# A nanobody against the helical face of a bacterial orphan protein

Target, a bacterial orphan protein or one domain of it: MNRKVRGSNFMVTSNFWNNEFPDGEYSKSADEMQYINRILSTVAAQDIPAEKRGQVADYILFSLRHETIESAFKDKLEYLLVQLQEFQAK

Starting nanobody (VHH): DVQLQESGGGLVQAGGSLRLSCAASGSLLSFVNVGWWRQAPGKEREFVARIRDDGDIGLADSVKGRFTISIDSAENTLALQMNRLKPEDTAVYYCFALGRGSYWGQGTQVTVSS

The site combined hydrophobic target residues (L64, Y79, L81, V82) with acidic ones (D75, E78, E86). Binder R50 and R52, in CDR2, formed salt bridges with this surface, while V32, W37, F96 and L98 covered its nonpolar part. CDR1 hydrogen-bonded to target R65 and E78, and CDR3 to target Q85.

All structures and binding effects described here were computed, not measured. Numbering runs sequentially along each chain rather than by an antibody scheme, and residues belong to the binder unless assigned to the target.

## R52→Q

R52→Q, in CDR2, was expected to reduce affinity greatly. The arginine had rested against target K74 and formed salt bridges with target D75 and E78. Neutral glutamine cannot pair charges, which probably explains why no reliable binding mode emerged.

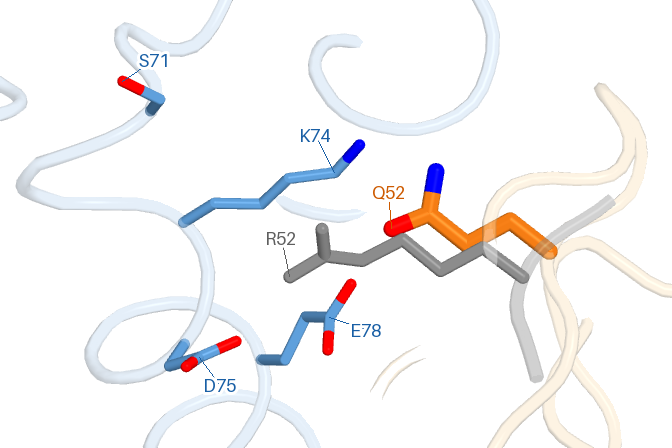
R52→Q near target K74, D75 and E78, with the old side chain gray, the new one orange and target residues blue. Only one of the repeated predictions is pictured each time, with dashes for its possible hydrogen bonds; the text counts only contacts that most of the models share.

## G99→N

With G99→N, in CDR3, the design came out behind in the prediction. The glycine backbone had hydrogen-bonded to target Q85. A side chain may have crowded or reshaped the loop, but the variant's placement was too uncertain to tell.

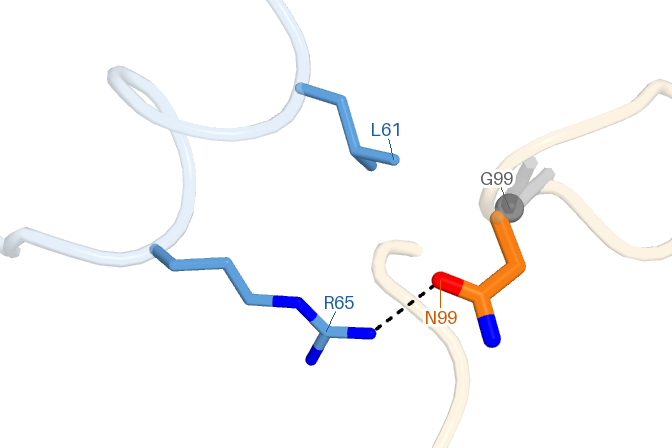
G99→N beside target L61 and R65.

## L98→N

The modelled interface deteriorated sharply with L98→N. This CDR3 leucine had nestled against target E78, L81 and V82. Asparagine gave no convincing complex, plausibly because a polar amide is costly to bury against hydrocarbon.

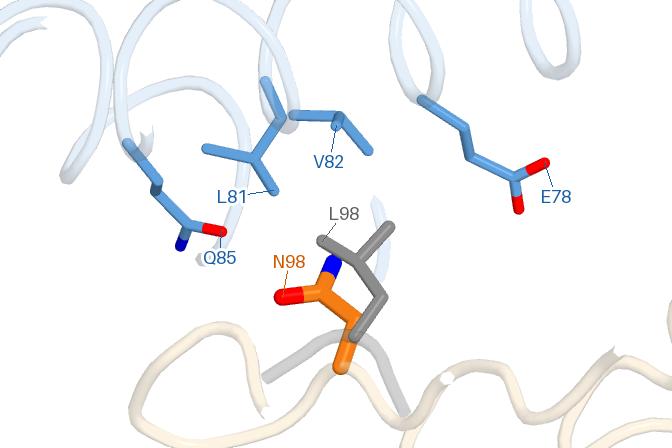
L98→N, overlaid on the earlier pose, with target E78, L81 and V82.

## G101→P

G101→P, in CDR3, was expected to enhance affinity. Both residues merely grazed target Q85, but their neighbours changed. R100 traded its backbone hydrogen bond to target Q85 for packing against target A57 and D58 and a salt bridge to the latter, while L98 lost contact with target V82. Proline restricts the backbone and may have repositioned the loop. This became the best design so far.

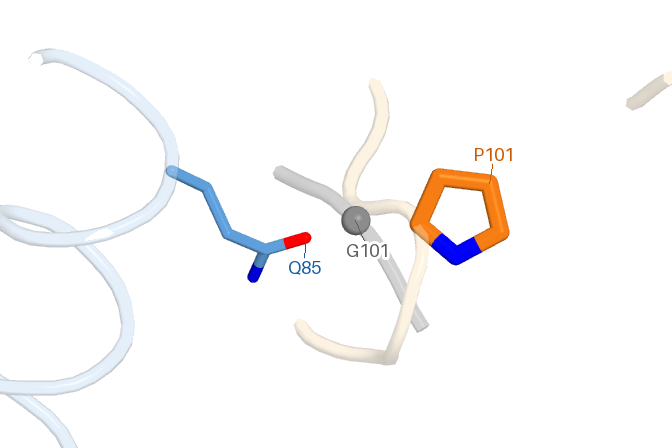
G101→P next to target Q85.

## R52→K/F96→Y/G99→Y

Added to the proline variant, R52→K/F96→Y/G99→Y fell far behind in the prediction. No dependable structure showed what became of R52's salt bridges, F96's contact with target V82 or G99's bond to target Q85. Lysine preserves charge but lacks arginine's forked hydrogen-bonding group, and both tyrosines add bulk; any of these could have contributed.

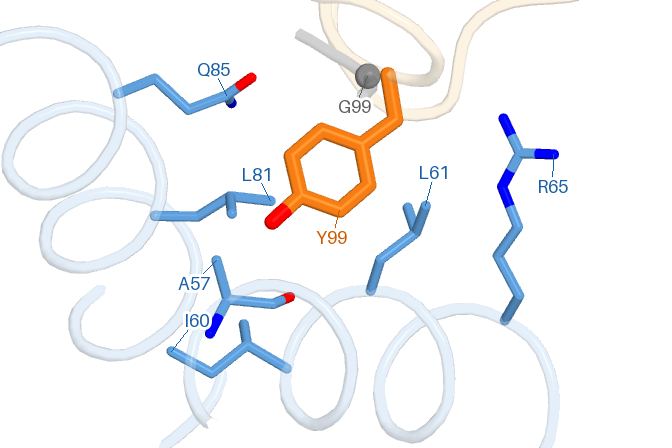
G99→Y, superimposed on the earlier pose, among target L61, R65, L81 and Q85.

## F31→W/L98→I/G99→L

F31→W/L98→I/G99→L was expected to hurt substantially. F31, in CDR1, had only brushed target R65, whereas L98 had lain against target E78 and L81, and G99 had bonded to target Q85. Reshaping adjacent CDR3 residues may have spoiled their fit, although the complex was too uncertain to identify a cause.

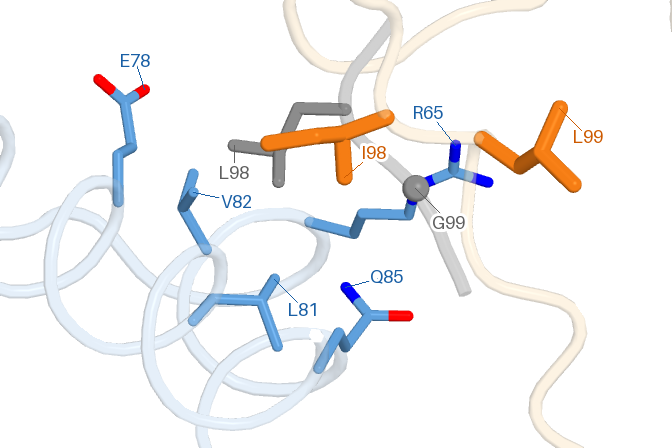
L98→I/G99→L, placed on the earlier pose, with target E78, L81 and Q85.

## S30→G/N33→H/S102→N

The modelled interface improved with S30→G/N33→H/S102→N. In CDR1, G30 kept the backbone hydrogen bond to target R65, which requires no side chain, and H33 retained the bond to target E78 while adding packing against it. In CDR3, S102 had bonded only to target Q85. The longer asparagine gave up the backbone bond but hydrogen-bonded to both target Q85 and E86, leaning against the former. L98 also regained target V82.

No single mutation could be credited, and all three joined P101 in the best design so far.

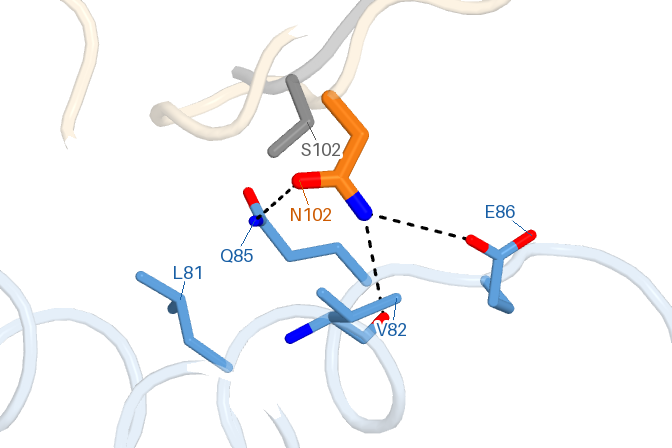
S102→N with target V82, Q85 and E86.

## R52→I/F96→Y/L98→A

Predicted affinity dropped steeply with R52→I/F96→Y/L98→A, which yielded no trustworthy complex. Isoleucine removed the charge facing target D75 and E78, alanine shortened the side chain covering target L81 and V82, and tyrosine added a hydroxyl to a ring that had touched that valine. Both charge pairing and packing probably suffered.

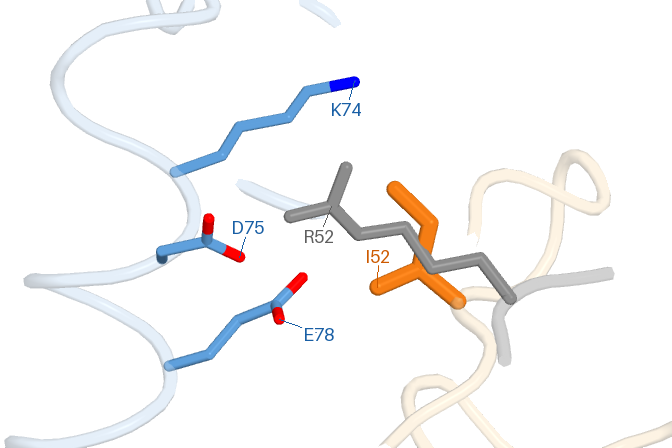
R52→I, overlaid on the earlier pose, facing target K74, D75 and E78.

## V32→I/I57→T/P101→L

V32→I/I57→T/P101→L came out ahead in the prediction. In CDR1, I32 kept valine's contacts with target L64 and E78, perhaps filling the space better. Position 57, in CDR2, had no persistent target contact before or after, and L101, like proline, only skimmed target Q85.

N102 gained packing against target V82, but G99 lost its bond to target Q85, and R100 lost its contact with target A57 and salt bridge to target D58. These mixed changes did not clearly explain the gain. All three mutations were carried forward in the best design so far.

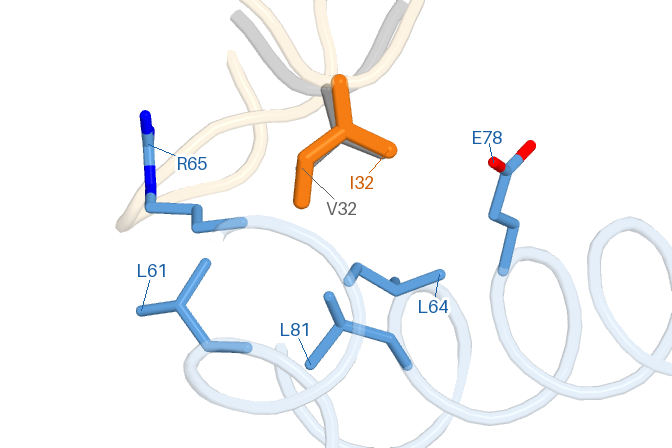
V32→I amid target L61, L64, R65 and E78.

## F96→L

F96→L, in CDR3, left predicted affinity essentially unchanged. Leucine still touched target V82, suggesting that this contact did not require an aromatic ring. F47 gained contact with target Y79, and W104 with target V82, without a net advantage. F96 was retained.

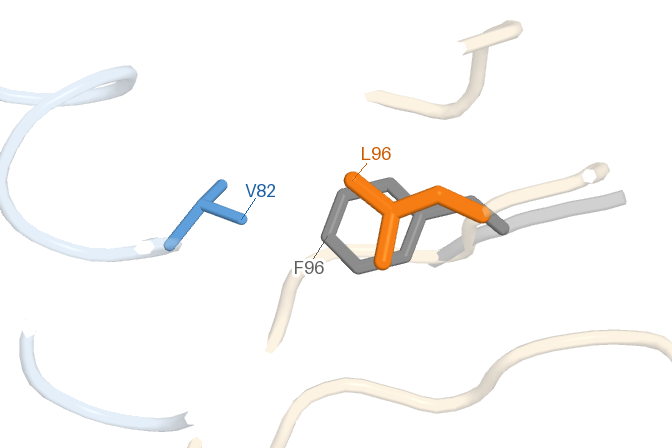
F96→L beside target V82.

## I32→R/R50→K/R100→T

I32→R/R50→K/R100→T was expected to reduce affinity severely. It put a charge where I32 had met target L64, altered R50's salt-bridging group opposite target D75, and shortened R100, which by then lay against target L61. Burying arginine at position 32 may have been costly, but no reliable structure was available to support that inference.

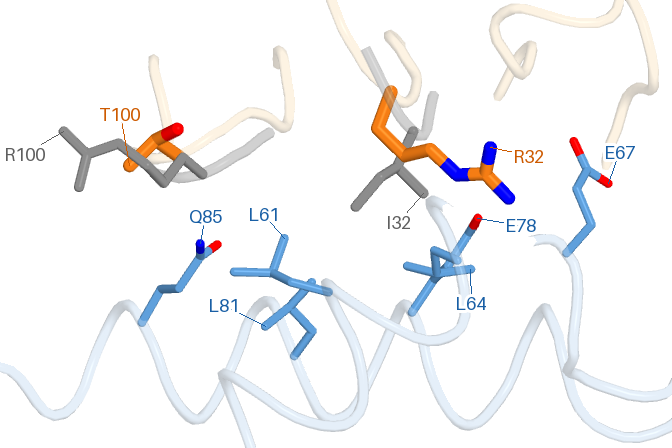
I32→R/R100→T with target L61, L64 and E78.

## R50→T/R52→D/R100→Y

The variant R50→T/R52→D/R100→Y trailed far behind in the prediction, with no well-defined binding mode. Both arginines that had paired with target D75 were gone, and aspartate would probably repel that acidic patch. The effect of tyrosine on the contact with target L61 could not be separated.

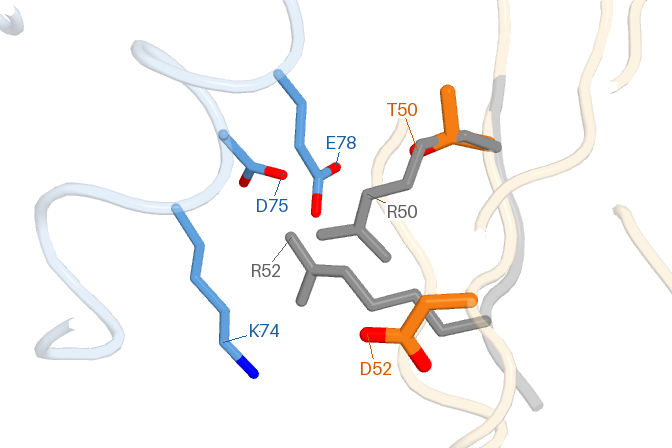
R50→T/R52→D, set on the earlier pose, opposite target K74, D75 and E78.

## R52→T

On its own, R52→T was expected to hurt greatly. Short, neutral threonine could not reproduce the salt bridges to target D75 and E78, and the nanobody could not be placed reliably. As with glutamine, lost charge and reach were the likely causes.

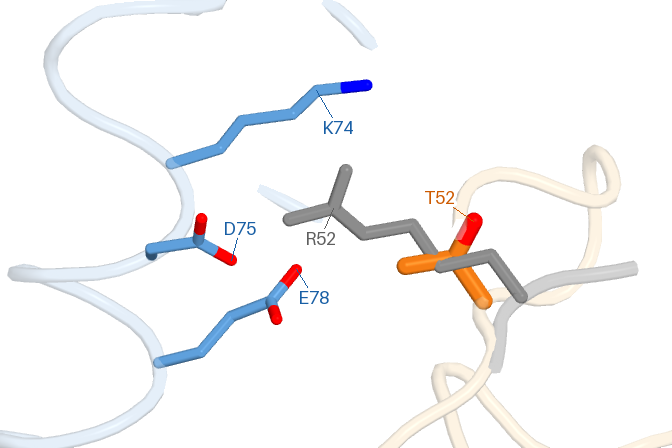
R52→T, superimposed on the earlier pose, near target K74, D75 and E78.

## G30→W/I32→F/L98→V

With G30→W/I32→F/L98→V, the modelled interface deteriorated badly and its geometry became uncertain. Large rings replaced the CDR1 residues facing target R65 and L64, while valine shortened the reach toward target L81 and V82. Hydrophobic character alone was apparently insufficient without matching shape.

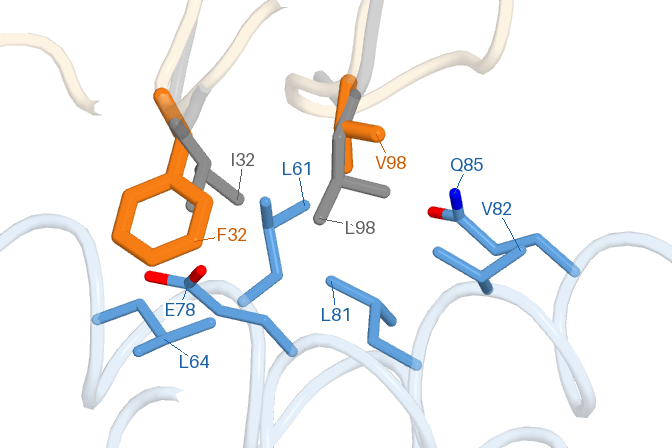
I32→F/L98→V, overlaid on the earlier pose, with target L64, E78, L81 and V82.

## H33→K/R52→F/N102→F

A large loss of affinity was predicted for H33→K/R52→F/N102→F, and no credible complex emerged. H33 and R52 had both engaged target E78, while N102 had bonded to target Q85, E86 and the V82 backbone. Phenylalanine side chains form neither salt bridges nor conventional hydrogen bonds, and the added lysine apparently did not compensate.

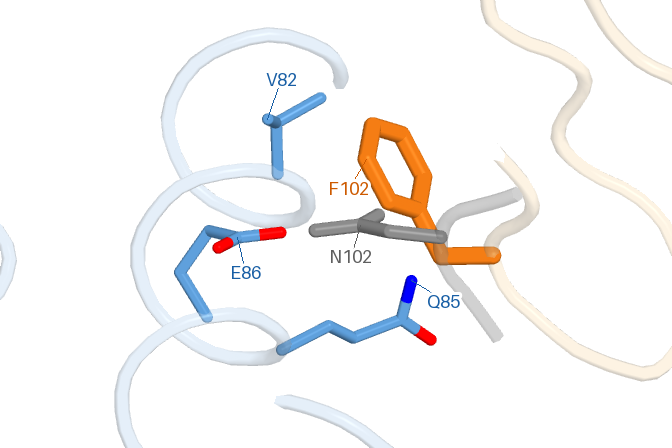
N102→F, placed on the earlier pose, by target V82, Q85 and E86.

## T57→R/G58→N/N102→T

T57→R/G58→N/N102→T came out far behind in the prediction, without a dependable placement. Neither CDR2 residue had made lasting target contact, so disruption of N102's hydrogen bonds was the most direct explanation, though effects on CDR2 shape remained possible.

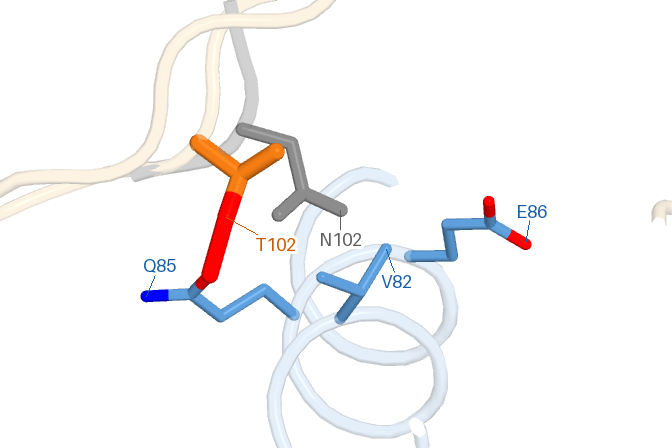
N102→T near target V82, Q85 and E86.

## I32→T/R52→Y/N102→R

I32→T/R52→Y/N102→R was expected to weaken binding drastically. Threonine offered less hydrocarbon to target L64, tyrosine removed the charge facing target D75 and E78, and arginine may have been too long for N102's niche, despite the nearby target E86. The uncertain structure left these effects unresolved.

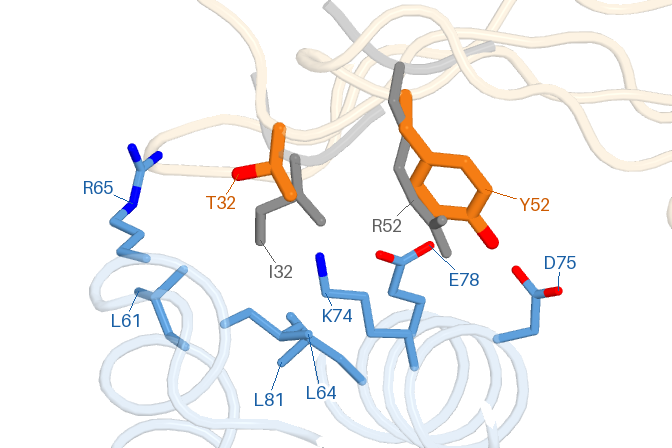
I32→T/R52→Y, set on the earlier pose, among target L64, K74, D75 and E78.

## N102→T

N102→T alone made the modelled interface deteriorate sharply, leaving no reliable binding mode. Threonine is polar, but shorter and branched, and probably could not span target V82, Q85 and E86 as asparagine had. This mutation was therefore sufficient to account for the loss with T57→R/G58→N/N102→T, without showing that the other two were harmless.

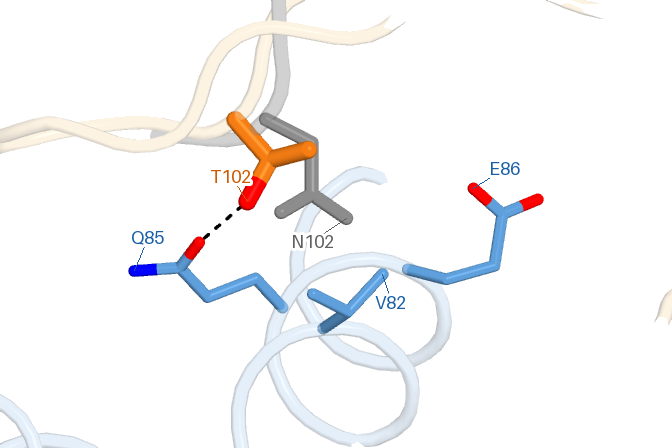
N102→T with target V82, Q85 and E86.

## The resulting design

The best design overall carried S30→G/V32→I/N33→H/I57→T/G101→L/S102→N and came out far ahead of the start in the prediction, with a confidently modelled interface.

Final sequence: DVQLQESGGGLVQAGGSLRLSCAASGSLLGFIHVGWWRQAPGKEREFVARIRDDGDTGLADSVKGRFTISIDSAENTLALQMNRLKPEDTAVYYCFALGRLNYWGQGTQVTVSS

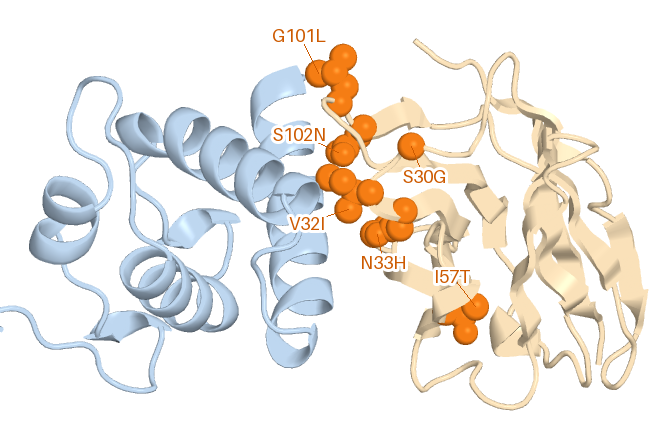
The final complex, with the target pale blue, the binder pale orange and side chains that differ from the start as orange spheres.

## What this target wants from a binder

The predictions favored long, positive side chains opposite target D75 and E78, especially R52, supported by R50. They also favored leucine at 98 against target L81 and V82, and asparagine at 102 linking target Q85, E86 and the V82 backbone. Single mutations supported the roles of positions 52, 98 and 102.

Around these, the favored design placed I32 against target L64 and H33 against target E78, although both arrived with other mutations. Framework W37 covered target Y79 and V82, and W104 bonded to target E86. Position 96 accepted phenylalanine or leucine.

The predictions argued against neutral replacements for R52, a polar residue at 98, threonine at 102 and, more tentatively, added bulk at G99.